Q: The target is the bacterial enamine deaminase RidA: MDKPEFFLTPGYGEKLRDLLHYSQAVKIGNRVEISGQGGWNDDLEIPTSLEDEIAQAFRNVERTLAAAGAGWEHVVHVNSYHVGGFPPAVNETMSKLYRHYMPDHAPIWTQVGVEALGLPTMHVEIRVTAILA

The starting binder is a nanobody: EVQLVESGGGVVQPGGSLRLSCAASGFAVSNAVMYWYRQAAGIERELIARITRDGGIKYVDSVKGRFTISRDNSENTMYLQMNSLRAEDTGLYYCAAVFLDPRAGTIKTYWGQGTLVTVSS

Predicted complex (target, then binder):
């Protein structure tokens, strides 16, 4: 049985571990799971534009997967959580970014509306499961 | 208003010592993870030392054994004692704090303005 290996996203990952005692990714054998990623920068600031926030969350998923040796091309399952419902921009942006980051496959996806996320300014949080070959 | 003000930088000969201070206002240093960064000319800002809320300390290898981070909660101030200074220690030294800021309702990083340390013969 493979021991879990834990990883931190460069920039903000060590700050969050230092403050809140959690990691950004875990690898068990060929499976990688990540903590949910919001649209924050390395100073934990979130853009005011919903489209920019979602795009930054996708970049943070990419950075977090990379810390564990994975990429969006390995993603099989996306869970996304949204504050503020589903105005058209949400799914327009999500699907555009899926096509950009995963041009050769489409993952399974569960999308949930929620009342709040871990930080009060968050409108999106994305966690993924990746399978390495 | 959150502020971090560094002081104690200056010019020192190789092998010398300096003590940097980071005076905090608008939050308690005991509630934050506190950091020292340095930035040499033409290089990205690098973390050199960190102290957690419960006193956990880490250093980058290049300063380990020469630099000591500490915190005085009663003065609301963090320190960096720098001994056995080398030319490669020259740069701007910044303090930073990460904490859950109740005013912002989120985790915030705050930066000081920096204090210059020059190690020259």
């Amino acid at each position: 049985m493979d021991k879990p290996e834990f990883f931190l996203t460069p920039g903000y990952g060590e700050k969050l571990r230092d403050l809140l005692h959690y990691s950004q990714a875990v690898k068990i054998g060929n499976r990688v799971e990540i903590s949910g990623q919001g649209g924050w920068n390395d100073d934990l600031e979130i853009p005011t534009s919903l489209e920019d926030e979602i795009a930054q969350a996708f970049r943070n998923v990419e950075r977090t997967l990379a810390a564990a040796g994975a990429g969006w091309e390995h993603v099989v399952h996306v869970n996304s959580y949204h504050v503020g419902g589903f105005p058209p921009a949400v799914n327009e942006t999500m699907s555009k970014l899926y096509r950009h980051y995963m041009p050769d496959h489409a993952p399974i996806w569960t999308q949930v509306g929620v009342e709040a996320l871990g930080l009060p300014t968050m409108h999106v949080e994305i966690r993924v499961t990746a399978i390495l070959a | 208003e959150v502020q971090l003000v560094e002081s104690g930088g200056g010019v020192v000969q190789p092998g010398g010592s300096l003590r940097l201070s980071c005076a905090a206002s608008g939050f308690a240093v005991s509630n934050a993870v506190m950091y020292w960064y340095r930035q040499a000319a033409g290089i990205e800002r690098e973390l050199i030392a960190r102290i957690t809320r419960d006193g956990g300390i880490k250093y980058v290898d290049s300063v380990k054994g020469r630099f000591t981070i500490s915190r005085d909660n009663s003065e609301n101030t963090m320190y960096l004692q720098m001994n056995s200074l080398r030319a490669e220690d020259t740069g701007l030294y910044y303090c930073a704090a990460v904490f859950l800021d109740p005013r912002a309702g989120t985790i915030k990083t705050y930066w000081g303005q920096g204090t210059l340390v020059t190690v020259s013969s």

Where do they meet?

A: The site combines the target's helical residues Glu14, Lys15 and Arg17 to Leu20 with its loop residues Asp42 to Glu45 and Gly118 to Pro120. Numbering runs sequentially along each chain, without an antibody scheme. Every structure and outcome here is a model prediction, not a measurement.

The binder's Val33, Tyr35 and Arg50 gather around target Asp18, while its CDR3 loop reaches a group of target leucines. Each design is compared with the template, the best design so far, and mutations carry forward only when they improve on it.

Q: What's the binding verdict on Val33Met in the nanobody?

A: Unfavorable: predicted binding is weaker. Val33, in CDR1, rests against target Asp18 and Leu19. With methionine, the binder cannot be placed reliably, so its new contacts are unknown. A long, flexible side chain may fit this spot less well than compact valine.

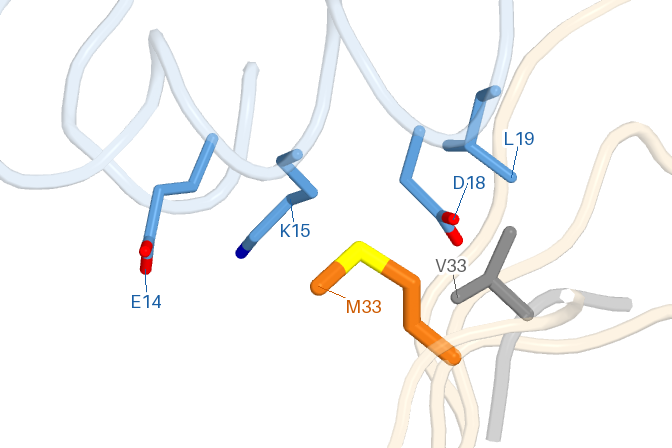
Val33Met, with the old side chain gray, the new one orange, and target Glu14, Lys15, Asp18 and Leu19 blue. The close-ups each come from a single predicted structure, whose polar contacts are dashed; the text goes by what most predictions agree on, which may be fewer bonds.

Q: Is Thr106Val with Lys108Ala a favorable change?

A: No, it is predicted to be unfavorable. In CDR3, Thr106 grazes target Leu119 and Lys108 forms a salt bridge with target Glu45. The variant's placement is uncertain, but alanine cannot make that bridge. This is a plausible cost, though the two mutations' effects cannot be separated.

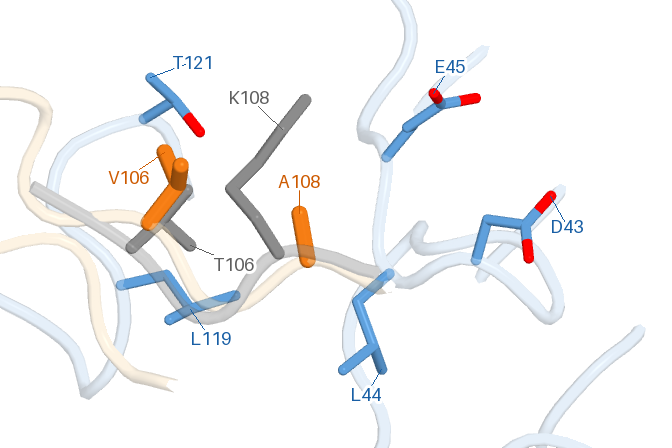
Thr106Val and Lys108Ala, with target residues including Glu45 and Leu119.

Q: In which direction does Gly105Val push binding?

A: Nowhere; predicted binding stays about level, and glycine remains. Gly105, in CDR3, brushes target Pro120, and valine only skims Leu119 and Pro120. The added hydrophobic surface probably buries too little to matter.

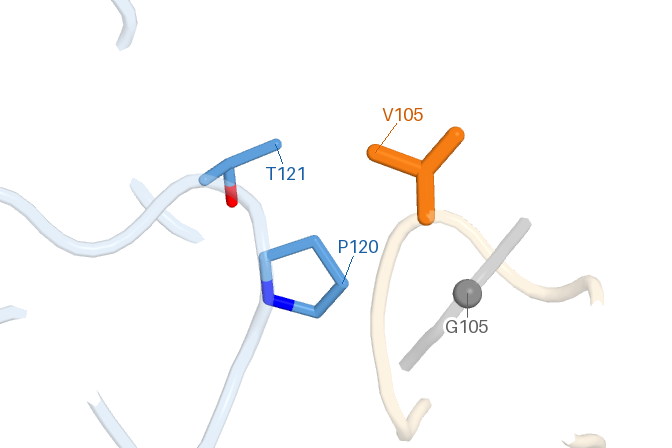
Gly105Val beside target Pro120 and Thr121.

Q: What's the verdict on Val33Tyr with Thr109Asp?

A: Strongly unfavorable: predicted binding is far weaker. Val33 sits against target Asp18 and Leu19, while Thr109, in CDR3, lightly touches target Lys15 and Asp43. No dependable arrangement emerges for the variant. Tyrosine may crowd the helix and aspartate may repel Asp43, but neither can be blamed alone.

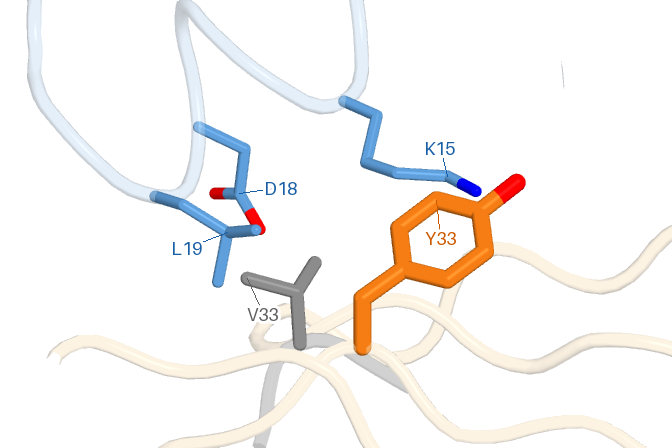
Val33Tyr with target Lys15, Asp18 and Leu19.

Q: Could you say whether Tyr35His favors binding?

A: No, the prediction is much worse. Tyr35, in CDR1, hydrogen-bonds to target Asp18. Histidine's contacts are unresolved, but its shorter side chain probably cannot reach as the tyrosine hydroxyl does. So large a loss from one mutation suggests this tyrosine matters greatly.

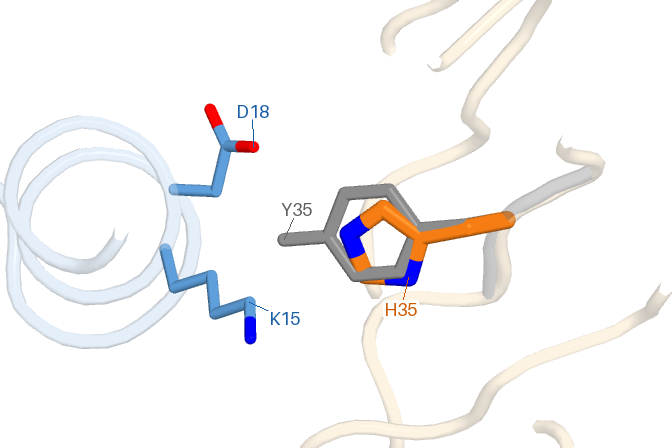
Tyr35His laid onto the template's pose, with target Lys15 and Asp18.

Q: Which way does Arg53Gly move binding?

A: Downward, in the prediction. Arg53, in CDR2, makes glancing contact with target Leu19, and glycine makes no lasting contact. That small difference hardly explains the result; glycine may also loosen the loop.

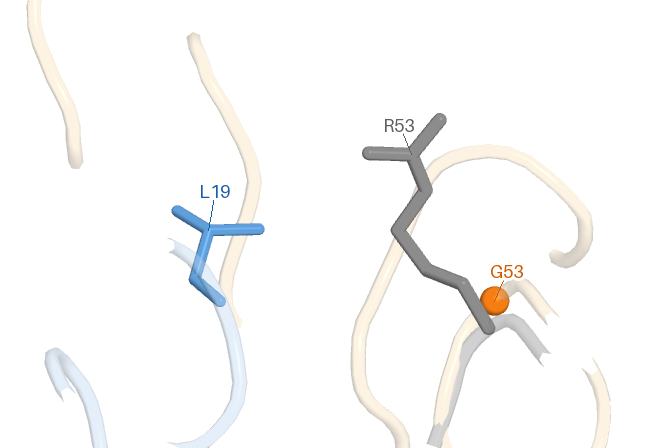
Arg53Gly near target Leu19.

Q: How does Val33Phe with Thr52Lys fare?

A: Unfavorably, with weaker modelled binding. Val33 lies against target Asp18 and Leu19, and Thr52, in CDR2, just reaches Asp18. Lysine could in principle pair with that aspartate, but the variant has no trustworthy placement. Every design enlarging residue 33 so far does worse, which suggests crowding, although lysine may contribute here.

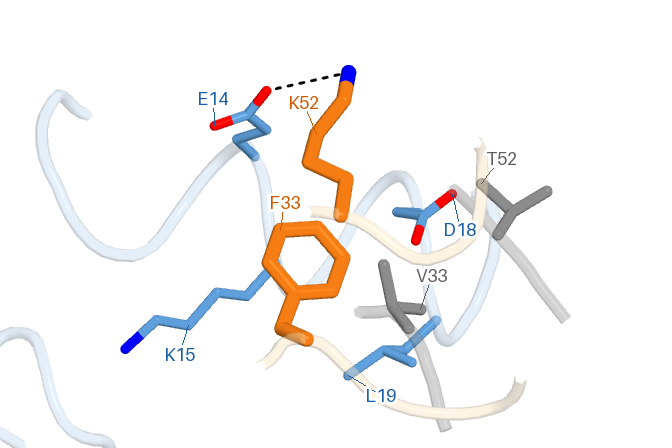
Val33Phe and Thr52Lys with target Glu14, Lys15, Asp18 and Leu19.

Q: Is Tyr35Gln with Arg50Asn favorable?

A: No, predicted binding is far weaker. Tyr35 hydrogen-bonds to target Asp18, and Arg50, in CDR2, presses against the same residue and forms a salt bridge with it. The new contacts are uncertain, but both replacements are shorter and the positive charge disappears, probably leaving Asp18 poorly partnered.

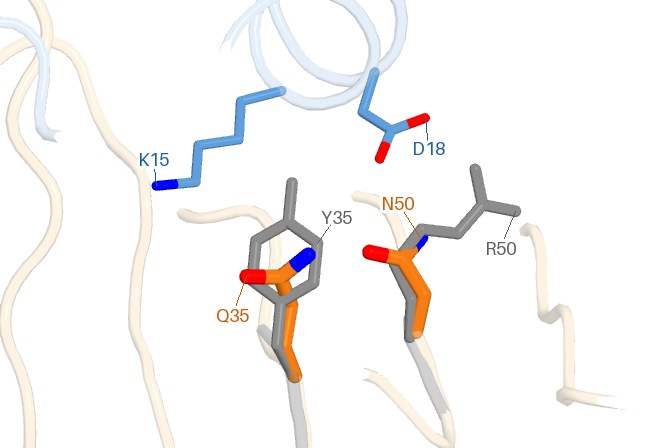
Tyr35Gln and Arg50Asn laid onto the template's pose, with target Lys15 and Asp18.

Q: Where do Phe99Leu and Gly105Ser together send binding?

A: Downward, by the prediction. These CDR3 residues only brush the target, Phe99 at Leu19 and Gly105 at Pro120, and the variant does not settle convincingly on the site. The contacts do not reveal which mutation is responsible.

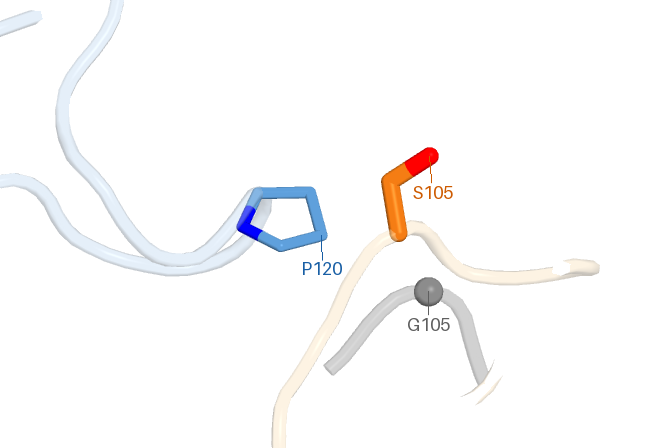
Gly105Ser beside target Pro120.

Q: What's the verdict on Phe99Leu alone?

A: Unfavorable: computed binding weakens even without the serine. Phe99 has only marginal contact with target Leu19, and leucine's position is unclear. The aromatic ring may support the shape of CDR3, a role that target contacts would not show.

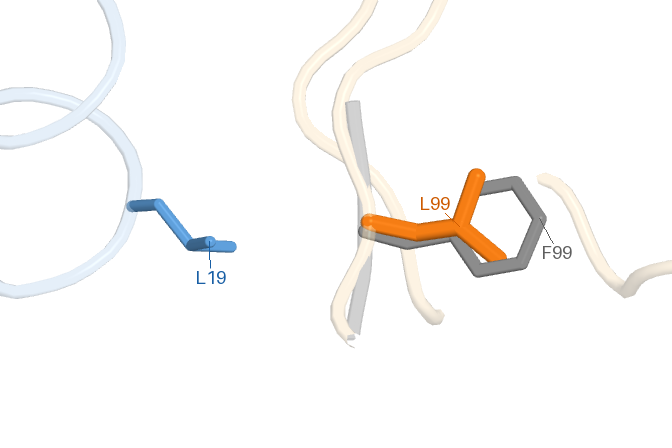
Phe99Leu near target Leu19.

Q: Is Thr106Asp a favorable mutation?

A: Yes, predicted binding is stronger, and this design becomes the template. Where threonine grazes target Leu119, aspartate settles against Pro120. Elsewhere, binder Thr109 gains hydrogen bonds to the backbone of target Asp43, and framework Trp111 also hydrogen-bonds to Asp43. Aspartate often stabilizes turns, so it may help seat CDR3 against both target loops.

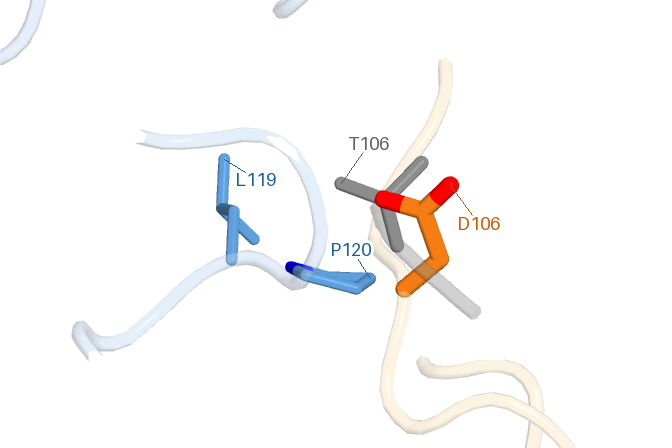
Thr106Asp with target Leu119 and Pro120.

Q: In which direction does Thr109Tyr push binding?

A: Downward, as modelled. Thr109 now hydrogen-bonds to target Lys15 and the Asp43 backbone. Tyrosine lies against both residues but loses those bonds, including the one between backbones, and binder Val98 loses its contact with Lys15. The bulky ring may hold the loop out of position.

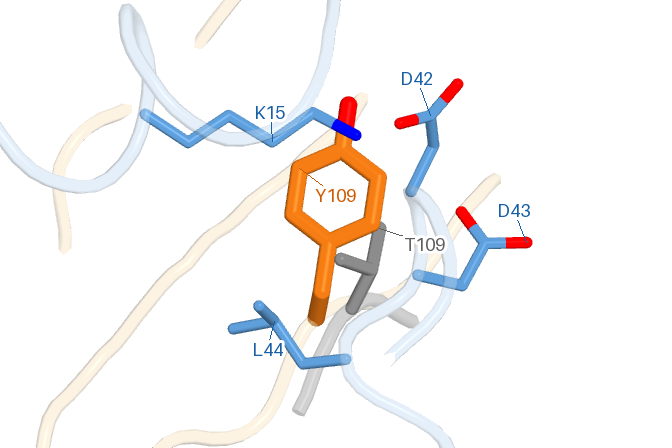
Thr109Tyr with target Lys15, Asp42, Asp43 and Leu44.

Q: What's the binding verdict on Lys58Leu?

A: Indifferent: no real change is predicted, so lysine stays. Lys58, in CDR2, forms a salt bridge with target Glu14 in the starting design, while lying near the like-charged Arg17. In the current template it has no persistent target contact, and neither does leucine, so little seems to be at stake.

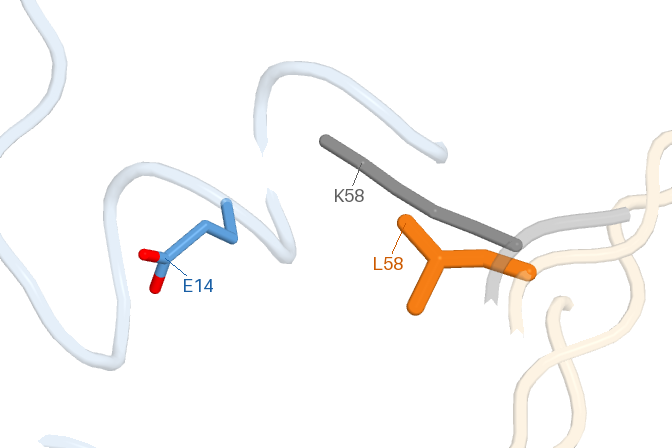
Lys58Leu with target Glu14.

Q: Does Thr52Leu with Leu100Ile favor binding?

A: Yes, the prediction improves, and both join Asp106 in the template. Leu52 rests against target Asp18, as threonine does by this stage. In CDR3, Leu100 skims target Leu19, while isoleucine skims Leu20 as well. A closer hydrophobic fit is possible, but the contacts change little and neither mutation can take sole credit.

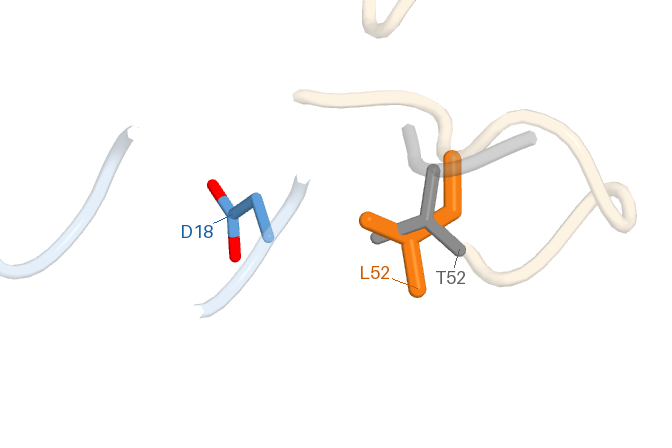
Thr52Leu beside target Asp18.

Q: Which way does Ala104Thr move binding?

A: Upward, in the prediction, so the template takes on Thr104. Both residues at this CDR3 position only just reach target Pro120, and binder Trp111 loses its packing against target Asp43 while retaining a hydrogen bond. These contacts do not explain the gain.

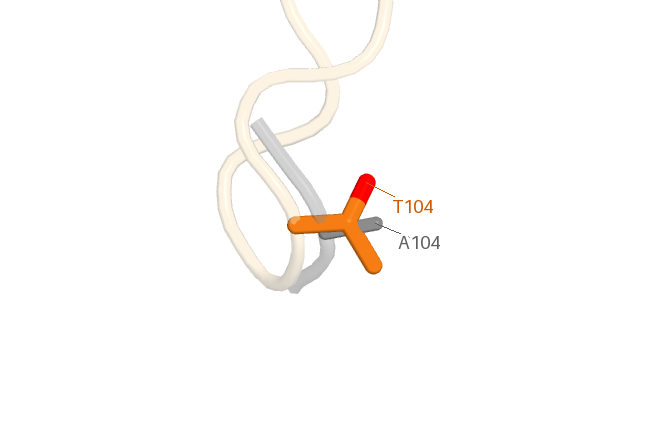
Ala104Thr, with no target residue close enough to be drawn.

Q: What's the verdict on Asp106Asn?

A: Indifferent: expected binding is about the same, and aspartate stays. Both side chains lie against target Pro120. Asparagine is similar in shape but neutral, so the benefit at this position probably owes more to shape or loop geometry than to negative charge.

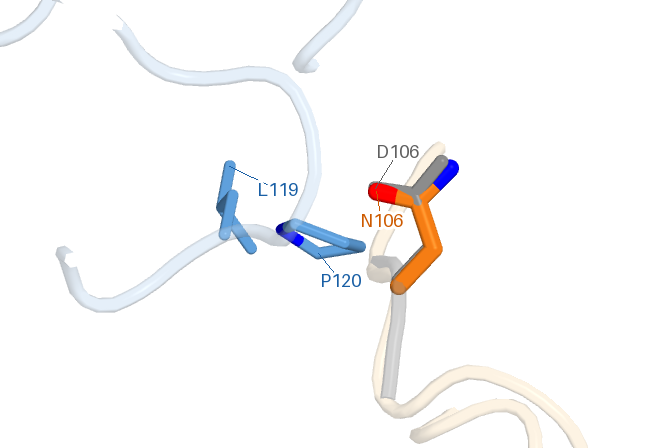
Asp106Asn with target Leu119 and Pro120.

Q: Is Ile107Leu favorable for binding?

A: No, it is predicted to be unfavorable. Ile107, in CDR3, nestles among target Leu19, Leu20, Leu44 and Leu119. Leucine keeps only Leu19 and Leu44, and binder Asp106 no longer rests against target Pro120. The two side chains are isomers, so the position of the branch appears to matter in this hydrophobic patch.

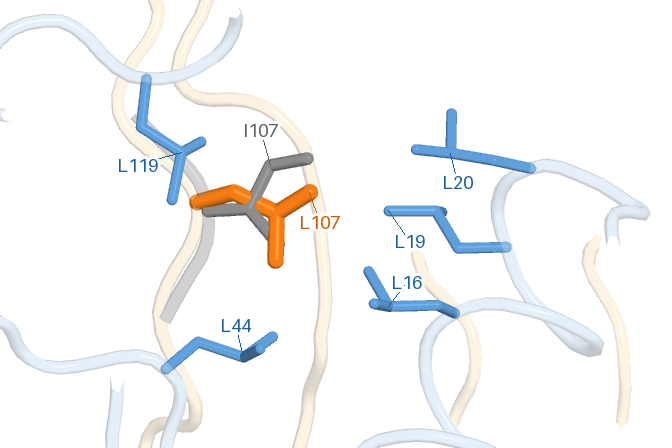
Ile107Leu among target Leu16, Leu19, Leu20, Leu44 and Leu119.

Q: In which direction does Thr109Leu push binding?

A: Predicted binding stays put, and threonine is retained. Leucine loses the hydrogen bond to target Lys15 but keeps the packing against Lys15 and Asp43 and the backbone bond with Asp43. Binder Tyr37 gains a hydrogen bond to Lys15, perhaps compensating, while binder Val98 trades Lys15 for target Leu19. Set beside the tyrosine result, this suggests the backbone pairing matters more than threonine's hydroxyl.

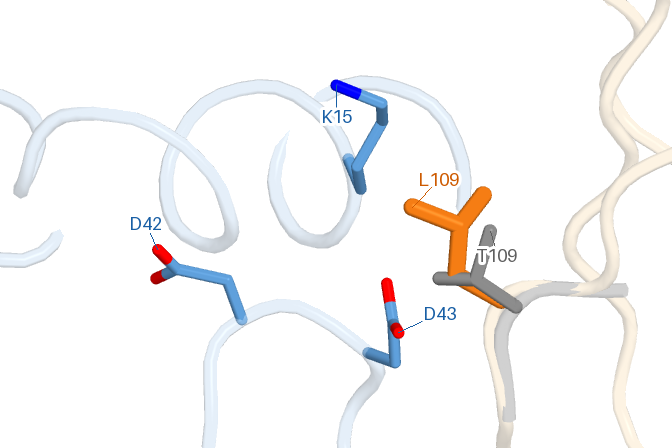
Thr109Leu with target Lys15, Asp42 and Asp43.

Q: Which design ranks best overall?

A: The one carrying Thr52Leu, Leu100Ile, Ala104Thr and Thr106Asp. It is predicted to bind far better than the start, with a confidently modelled interface.

Its sequence is: EVQLVESGGGVVQPGGSLRLSCAASGFAVSNAVMYWYRQAAGIERELIARILRDGGIKYVDSVKGRFTISRDNSENTMYLQMNSLRAEDTGLYYCAAVFIDPRTGDIKTYWGQGTLVTVSS

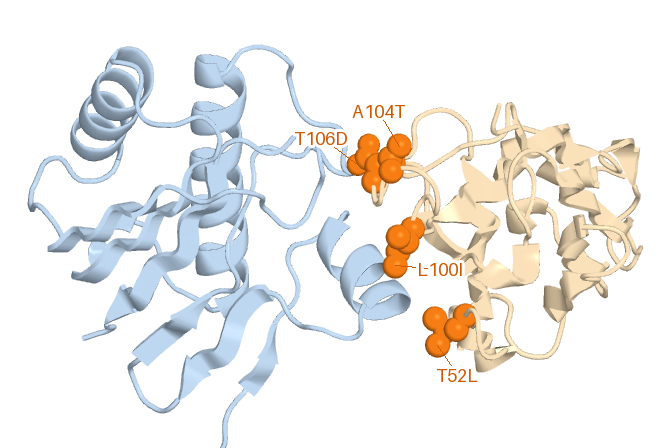
The whole final complex, with the target pale blue, the binder pale orange, and side chains that differ from the start as orange spheres.

Q: What does this target want from a binder?

A: The predictions favor surrounding target Asp18 with a long hydrogen-bond donor, Tyr35, a positive partner, Arg50, and a compact hydrophobic residue, Val33. For the target's leucine patch they prefer isoleucine at binder position 107. Binder Arg53 also lies against target Leu19 and hydrogen-bonds to its backbone in the best design.

Along CDR3, they favor aspartate or asparagine at 106 against target Pro120, and threonine or leucine at 109, either of which preserves the backbone pairing with target Asp43. Leu52 and Ile100 are favored as a pair, and Thr104 for reasons the contacts leave open.

They argue against larger residues at 33, shorter ones at 35, glycine at 53, leucine at 99 or 107, and tyrosine at 109. Removing the charge of Arg50 or Lys108 also looks risky, though each appears only alongside another mutation.